# Fitting a helical minibinder to the phosphoesterase domain of ligase D

A protein surface that mixes hydrocarbon, amides and charged groups poses an awkward problem: covering the greasy parts also strips water from polar neighbors, which then need new partners. A 68-residue minibinder faced such a site on a bacterial DNA ligase D 3'-phosphoesterase domain-containing protein.

Target sequence: MSGMRSSFVLKRHRTNNPHYDLIFNVGSGFKAWIFPNRLPSISGERALAIESEGAIDVSETEVRDEYGIGDTEVIDMGDCYINGIKESKIEFEANGNLLEGSFIFLVPGWGRFSKKRQWVLIKR

Starting binder: DDEEAIEVIIEQAREIVEKNKDTPEGKAFARKFIRSLLEFVKNGIKVSPSESLEELKKILEDLLKELQ

Backbone model:
Amino acid sequence: MSGMRSSFVLKRHRTNNPHYDLIFNVGSGFKAWIFPNRLPSISGERALAIESEGAIDVSETEVRDEYGIGDTEVIDMGDCYINGIKESKIEFEANGNLLEGSFIFLVPGWGRFSKKRQWVLIKR
Amino acid sequence: DDEEAIEVIIEQAREIVEKNKDTPEGKAFARKFIRSLLEFVKNGIKVSPSESLEELKKILEDLLKELQ
Repeated sequence: MSGMRSSFVLKRHRTNNPHYDLIFNVGSGFKAWIFPNRLPSISGERALAIESEGAIDVSETEVRDEYGIGDTEVIDMGDCYINGIKESKIEFEANGNLLEGSFIFLVPGWGRFSKKRQWVLIKR
Repeated sequence: DDEEAIEVIIEQAREIVEKNKDTPEGKAFARKFIRSLLEFVKNGIKVSPSESLEELKKILEDLLKELQ
């Protein structure tokens, strides 16, 4: 499929062990990844992500209790354009404040058949 | 490429451990990610065995020991 418009939400977990969720909105569903460290912000930077499963509605990004225990905080959101999507590779552009620019998201060839895949996000 | 992904995994796995090793909650969080990575690598070895993947497996196993 050539090119599609979408949106994303970037959440930060406000626990003692901060980590991030990147969520793409695809119609009534979503695709989500967990970043244990941080997302790439400078061209050439790379980050590791774990593919997540779950039915999370994008509307659940509204703050229900900004200071609640174990809560998440939306730290970015915006439009994105997915230039290409394959089973193990997603190329996209994002128009957020923190997640901005052109990116490649991929699974290494040796990992394509794993049930719970690890992805590498690269900022161009 | 596949070798570059191995380098990223090593770097990121070490950072996960370093950030989180000083508390029991942090260790538990880190162990969850490292175990997930180790399972991913073990499956990768079954599909496409290589010396690089075996080395990565060893590194991840050592990191788990550090988190005990």

All structures and binding effects here were predicted by computation, and none was measured at the bench. Each mutant was made from, and compared with, the best design so far, called the reference. Substitutions were always in the binder, and target residues are identified as such.

## Mutant 1

Methionine in place of Leu37 and tyrosine in place of Leu53 scored far below the starting design. Position 37, in helix 2, still met target Leu48 and Gln118, and position 53, in helix 3, still met target Trp110. With the same partners on both sides of the change, the contacts did not explain the drop.

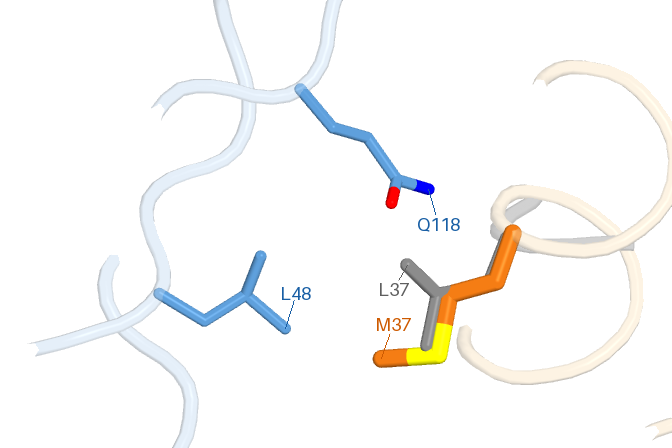
Methionine in place of Leu37, with the old side chain gray, the new one orange, and target Leu48 and Gln118 blue. Only one of the repeated predictions is pictured each time, with dashes for its possible hydrogen bonds; only those that persist from model to model count as bonds in the text.

## Mutant 2

With tyrosine in place of Gln12 and histidine in place of Glu25, the design ranked lower. In helix 1, Gln12 had hydrogen-bonded to target Asn37 through both backbone and side chain. Tyrosine bonded instead to the target backbone at Asn37 and Arg38, while histidine reached target Asn16. Binder Asn20 lost its bond to target Asn17, so accommodating the rings may have disturbed their surroundings.

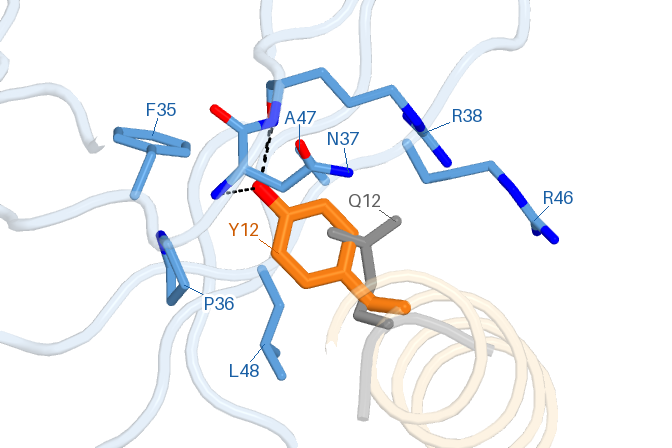
Tyrosine in place of Gln12, among target Pro36, Asn37, Arg38 and Leu48.

## Mutant 3

This mutant carried valine in place of Ile9, asparagine in place of Gln12, and methionine in place of both Phe29 and Val47. It was expected to be a weaker binder. The shortened side chains at 9 and 12 no longer reached target Trp110 and Ala47, respectively. Met29 exchanged target His19 for Tyr67, and Met47 only grazed target Phe113. Several small losses of fit probably added up.

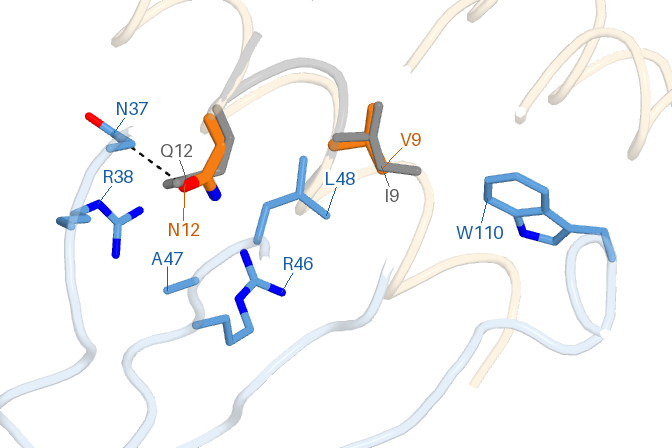
Asparagine in place of Gln12 and valine in place of Ile9, with target Asn37, Leu48 and Trp110.

## Mutant 4

Leucine in place of Glu15 and tryptophan in place of Phe29 ranked higher, and this mutant became the reference. Leu15 stayed against target Asn37 but gave up a salt bridge to target Arg38. In helix 2, the indole kept phenylalanine's partners, target Asn17 and His19, and extended to Pro36 and Tyr67. That broader coverage may have helped here, although neither substitution was tested alone.

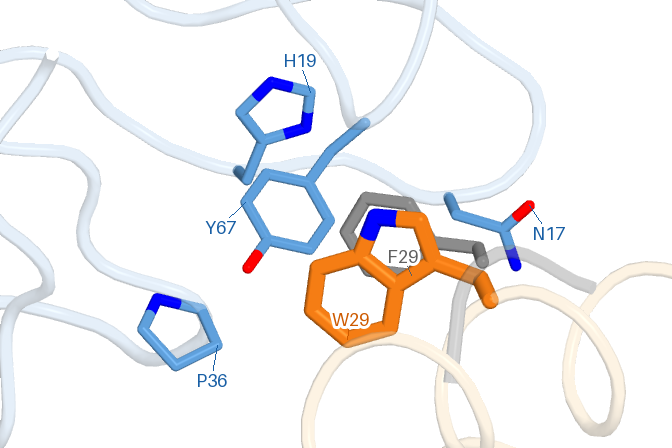
Tryptophan in place of Phe29, with target Asn17, His19, Pro36 and Tyr67.

## Mutant 5

Valine in place of Gln12, paired with leucine in place of Trp29, scored below the new reference. Valine still touched target Leu48, but the hydrogen bonds to target Asn37 and the Arg46 backbone were gone. Leucine fell short of target His19 and Pro36. Either the missing bonds or the missing aromatic surface could have been responsible.

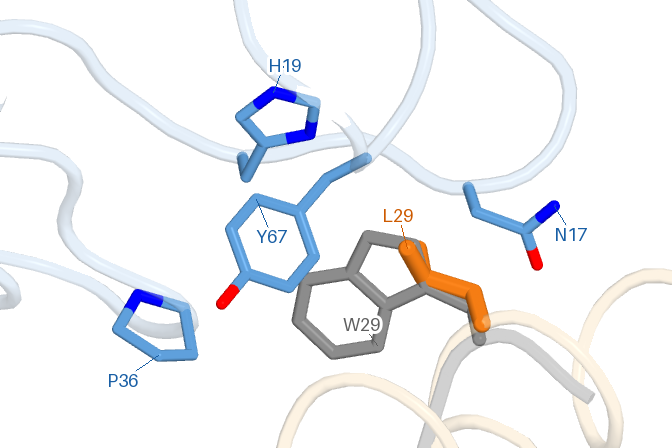
Leucine in place of Trp29, beside target Asn17, His19, Pro36 and Tyr67.

## Mutant 6

The ranking stayed about level with asparagine in place of Glu4 and aspartate in place of Glu11, and neither was kept. Both helix 1 glutamates had formed salt bridges with target Arg46. Asn4 now simply rested against that arginine, and Asp11 hardly reached it. These bridges seemed to be worth little, as is common when water competes for the charges.

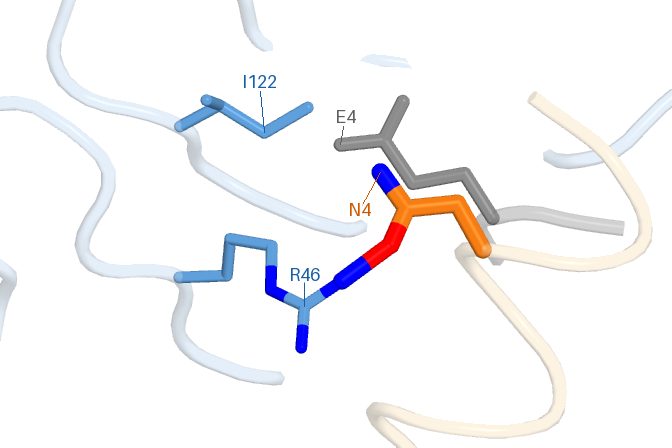
Asparagine in place of Glu4, with target Arg46 and Ile122.

## Mutant 7

Aspartate in place of Glu11, this time with glutamate in place of Lys19, ranked lower. Asp11 lost the bridge to target Arg46, while position 19 only brushed target Asn37 before and after. Since mutant 6 had tolerated Asp11, the charge reversal was the likelier cause, though its direct contacts did not show why.

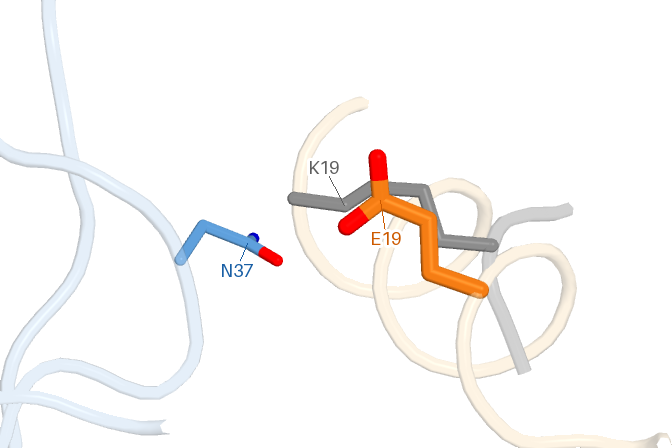
Glutamate in place of Lys19, near target Asn37.

## Mutant 8

Methionine in place of Ile6, valine in place of Gln12, serine in place of Asn20 and threonine in place of Trp29 gave what was expected to be a much weaker binder. Met6 stayed on target Trp110, and Ser20 lost only a marginal contact. The damage more plausibly came from Val12, again without glutamine's hydrogen bonds, and Thr29, which bonded to target Asn17 but left His19, Pro36 and Tyr67 behind.

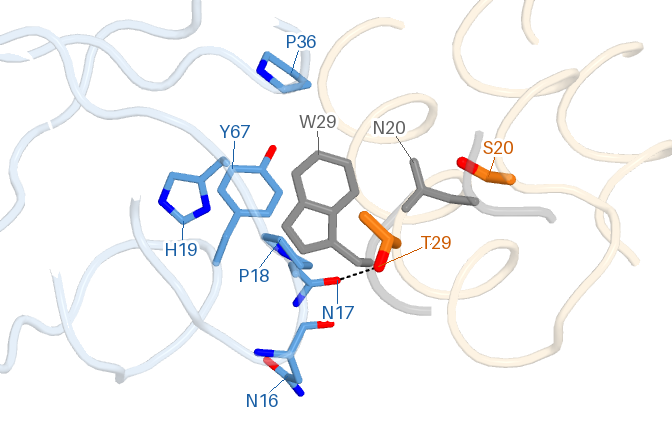
Threonine in place of Trp29 and serine in place of Asn20, with target Asn17, His19, Pro36 and Tyr67.

## Mutant 9

Next came aspartate in place of Glu11, valine in place of Ile16, glutamate in place of Lys32 and isoleucine in place of Phe40. The mutant scored far below the reference. From helix 2, Phe40 had nestled into a target loop, touching Pro108, Trp110, Gly111, Ser114, Arg117 and Gln118. Isoleucine missed the Pro108 to Gly111 stretch, suggesting that a short, branched chain could not stand in for the ring. Val16 kept target Pro36, but Asp11 lost target Arg46 and Glu32 lost a bond to the target's Glu66 backbone, so the blame may have been shared.

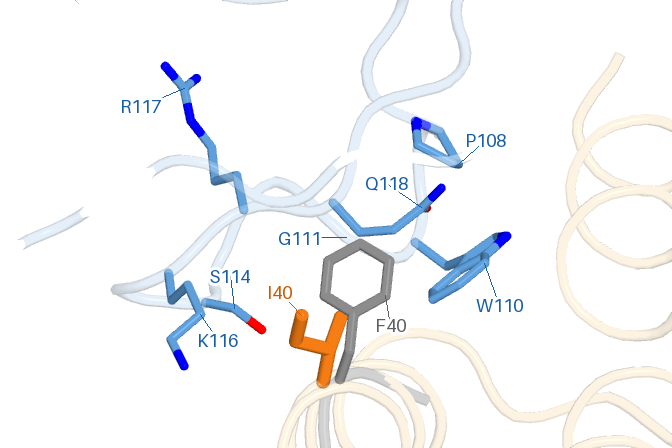
Isoleucine in place of Phe40, with target Pro108, Trp110, Gly111, Ser114 and Gln118.

## Mutant 10

The design ranked lower with valine in place of Glu7, leucine in place of Ser36, aspartate in place of Leu37 and asparagine in place of Leu53. Leu36 traded a hydrogen bond with target Gln118 for contact with target Ile50 and Lys116. Asp37 bonded to that glutamine but left target Leu48, and a carboxylate near this greasy spot was probably costly to desolvate. Val7 had no lasting contact, and Asn53 remained against target Trp110.

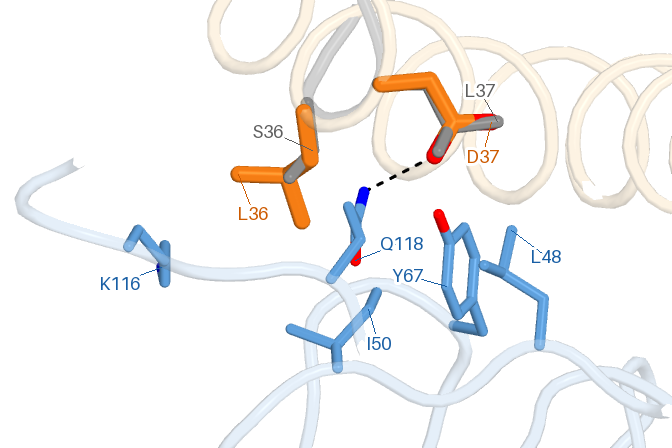
Leucine in place of Ser36 and aspartate in place of Leu37, with target Leu48, Ile50, Lys116 and Gln118.

## Mutant 11

Serine in place of Gln12 and glycine in place of Glu25 scored below the reference. Serine kept the bond from its own backbone to target Asn37 and still touched target Leu48, but appeared too short to make glutamine's side-chain bonds. A new backbone bond from Gly25 to target Asn17 evidently did not compensate.

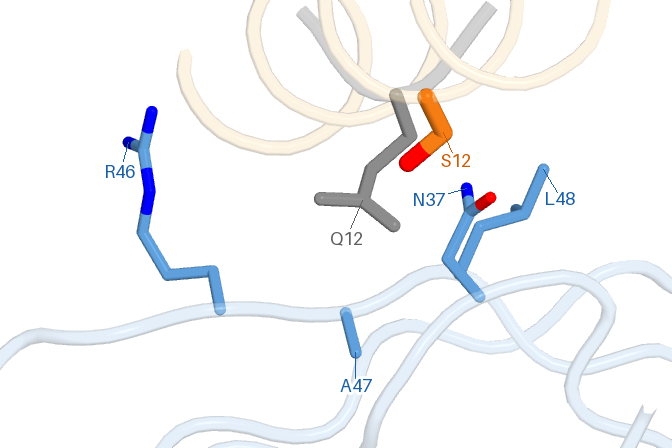
Serine in place of Gln12, with target Asn37, Arg46, Ala47 and Leu48.

## Mutant 12

Methionine in place of Glu11, tryptophan in place of Gln12, tyrosine in place of Asn20 and glutamine in place of Gly26 ranked far lower. Trp12 covered target Ala47 and Leu48 and bonded to the Arg46 backbone, but lay against target Asn37 without bonding to it, possibly leaving that amide unsatisfied. Met11 lost the salt bridge to target Arg46. Tyr20 leaned on target Asn17, which Gln26 only skimmed.

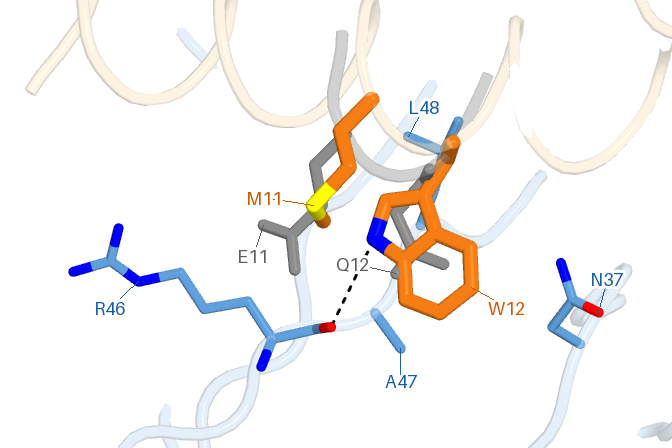
Tryptophan in place of Gln12 and methionine in place of Glu11, with target Asn37, Arg46, Ala47 and Leu48.

## Mutant 13

A weaker binder was expected from glutamine in place of Glu4 and valine in place of Phe40. Gln4 lost the bridge to target Arg46, a loss that mutant 6 had tolerated. Suspicion therefore fell on Val40, which retained only target Ser114 and Gln118 from the loop that the ring had spanned.

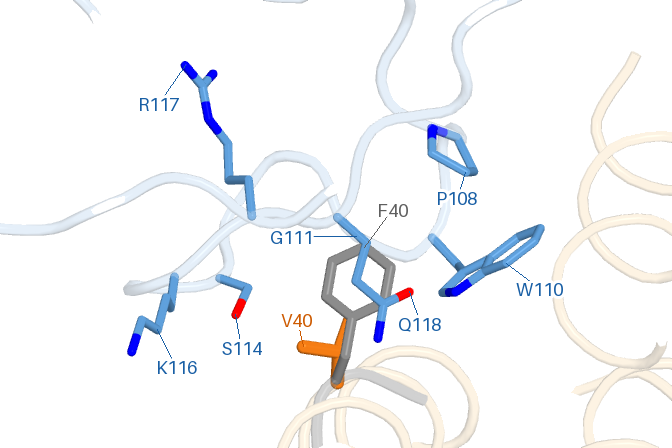
Valine in place of Phe40, with target Pro108, Trp110, Ser114 and Gln118.

## Mutant 14

Phenylalanine in place of Lys19 and alanine in place of Ser48 scored about even with the reference, which was retained. Phe19 made only glancing contact with target Asn17 and Asn37, and loop position 48 stayed at the fringe of target Trp110. Set beside mutant 7, this suggested that losing the positive charge at 19 mattered less than introducing a negative one.

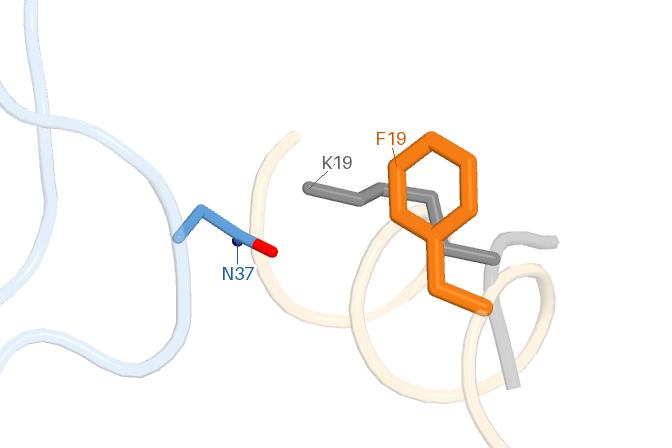
Phenylalanine in place of Lys19, near target Asn37.

## Mutant 15

With asparagine in place of Ala5 and glutamate in place of Gln12, the mutant was expected to be a stronger binder and became the reference. Glu12 preserved the hydrogen bonds to target Asn37, bonded to the target backbone at Leu48 instead of Arg46, and added a salt bridge to target Arg38. Unlike the other replacements at 12, glutamate had glutamine's length and shape, which probably let it add charge without spoiling the fit. Asn5 may also have contributed, exchanging target Pro108 for Val120 and a hydrogen bond to Arg46.

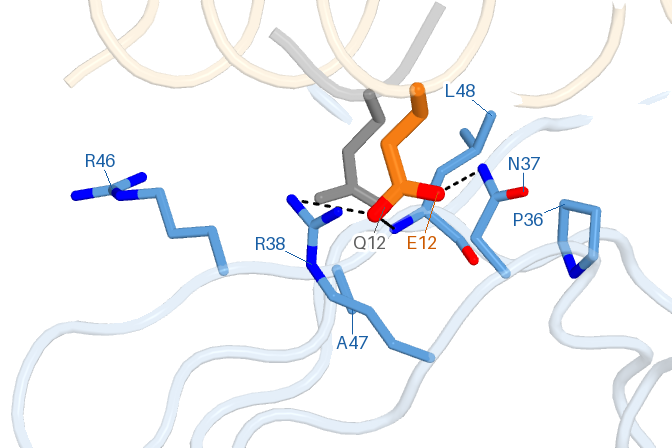
Glutamate in place of Gln12, with target Asn37, Arg38, Arg46 and Leu48.

## Mutant 16

Alanine in place of Lys19 and leucine in place of Phe40 ranked lower. In the new reference, Lys19 had bonded to target Asn37 and the Pro36 backbone, and alanine reached neither. Leu40 held only target Arg117 and Gln118. Every aliphatic replacement at 40 had thus shed loop contacts, implying that hydrophobicity alone was not enough there.

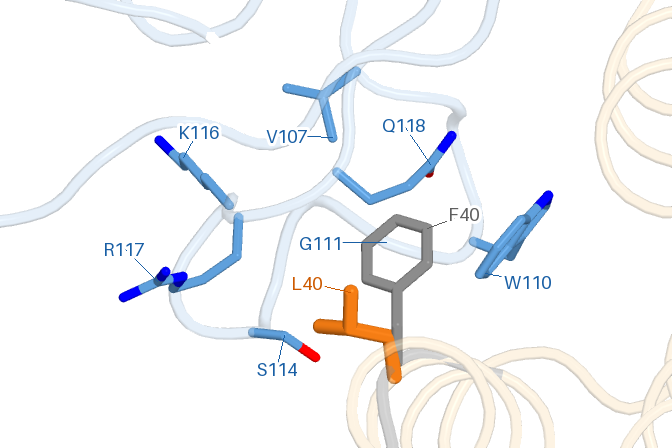
Leucine in place of Phe40, with target Trp110, Ser114, Arg117 and Gln118.

## Mutant 17

Phenylalanine in place of Trp29 and isoleucine in place of Leu37 left the ranking essentially unchanged, so the reference stood. Phe29 touched target Asn17 and His19, as tryptophan had, and also Tyr67. Ile37 kept target Leu48 but not Gln118. Either ring seemed adequate at 29 in this background, a caution against crediting mutant 4 to tryptophan alone.

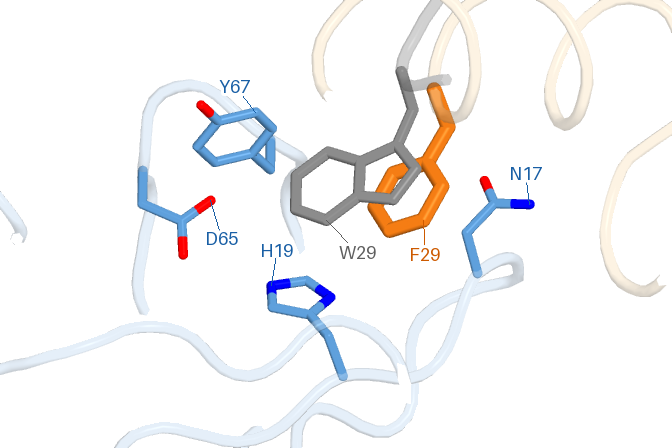
Phenylalanine in place of Trp29, with target Asn17, His19, Asp65 and Tyr67.

## Mutant 18

Glutamine in place of Asp1, lysine in place of Glu4, leucine in place of Ile6 and aspartate in place of Glu25 scored on a par with the reference and were not carried forward. Lys4 put a positive charge beside target Arg46, its former salt-bridge partner, while Gln1 gained a hydrogen bond to it. Leu6 still met target Trp110, and Asp25 stayed peripheral. The repulsion was presumably mild or offset.

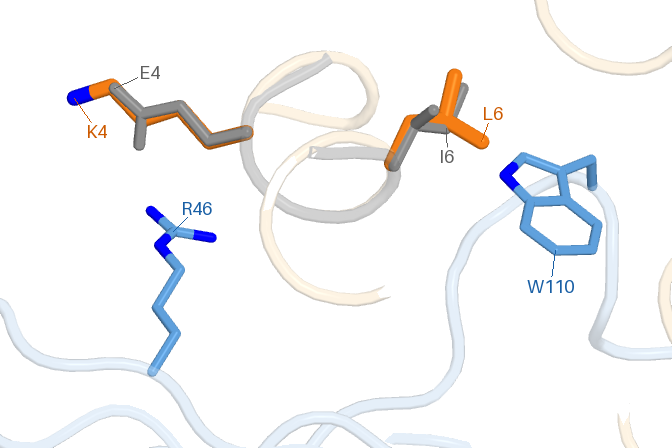
Lysine in place of Glu4 and leucine in place of Ile6, with target Arg46 and Trp110.

## Mutant 19

Threonine in place of Ile6, arginine in place of Lys19, glycine in place of Glu25 and tyrosine in place of Phe33 scored above the reference, and all were kept. Tyr33 lost target Ile34 but stayed on Pro36 and Ile50 and added a hydrogen bond to Asn17. Thr6 now hydrogen-bonded to target Trp110, Arg19 engaged the backbone and side chain of target Asn37, and Gly25 remained marginal. Binder Trp29 left target His19 for Asn16 and a bond to Asp65. Better polar pairing plausibly explained the gain, though no substitution was isolated.

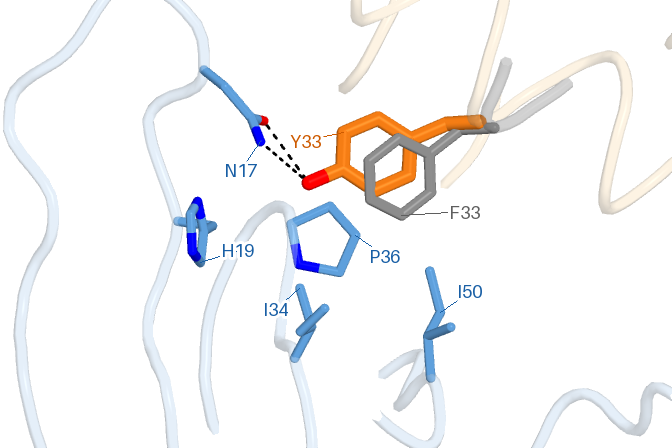
Tyrosine in place of Phe33, with target Asn17, Ile34, Pro36 and Ile50.

## What the predictions favored

Mutant 19 was the best design overall. It ranked far higher than the start, and its interface was predicted with confidence.

Final binder: DDEENTEVIIEEARLIVERNKDTPGGKAWARKYIRSLLEFVKNGIKVSPSESLEELKKILEDLLKELQ

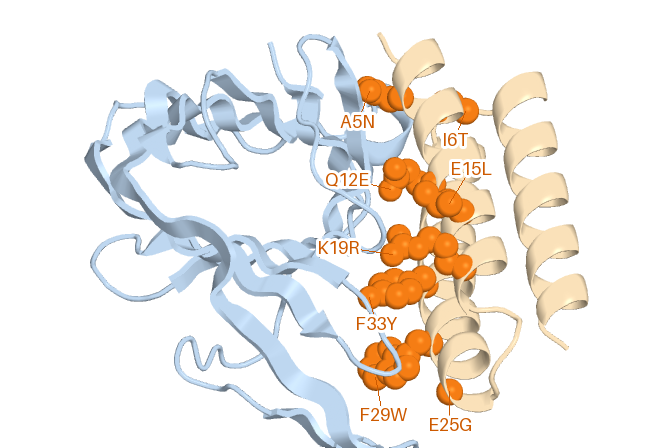
The final complex, with the target pale blue, the binder pale orange, and side chains that differ from the start as orange spheres.

Because substitutions always came in groups, the preferences at single positions were inferences. The clearest were phenylalanine at 40, spanning the target loop around Trp110, and glutamate or glutamine at 12, bonding to target Asn37, with glutamate also pairing with target Arg38.

The predictions also favored aromatic rings at 29 and 33 near target Asn17 and Pro36, leucine or isoleucine at 37 against target Leu48, and a long hydrogen-bond donor at 19. In the best design, binder Ile9, Val41, Leu53 and Leu56 surrounded target Trp110 with hydrocarbon, while Thr6 gave it a polar partner. Salt bridges from positions 4 and 11 to target Arg46 appeared dispensable.

The choices to avoid, judging by the lower-ranked mutants, were aliphatic side chains at 40, shorter or aromatic ones at 12, nonaromatic ones at 29, and negative charge at 19 or 37.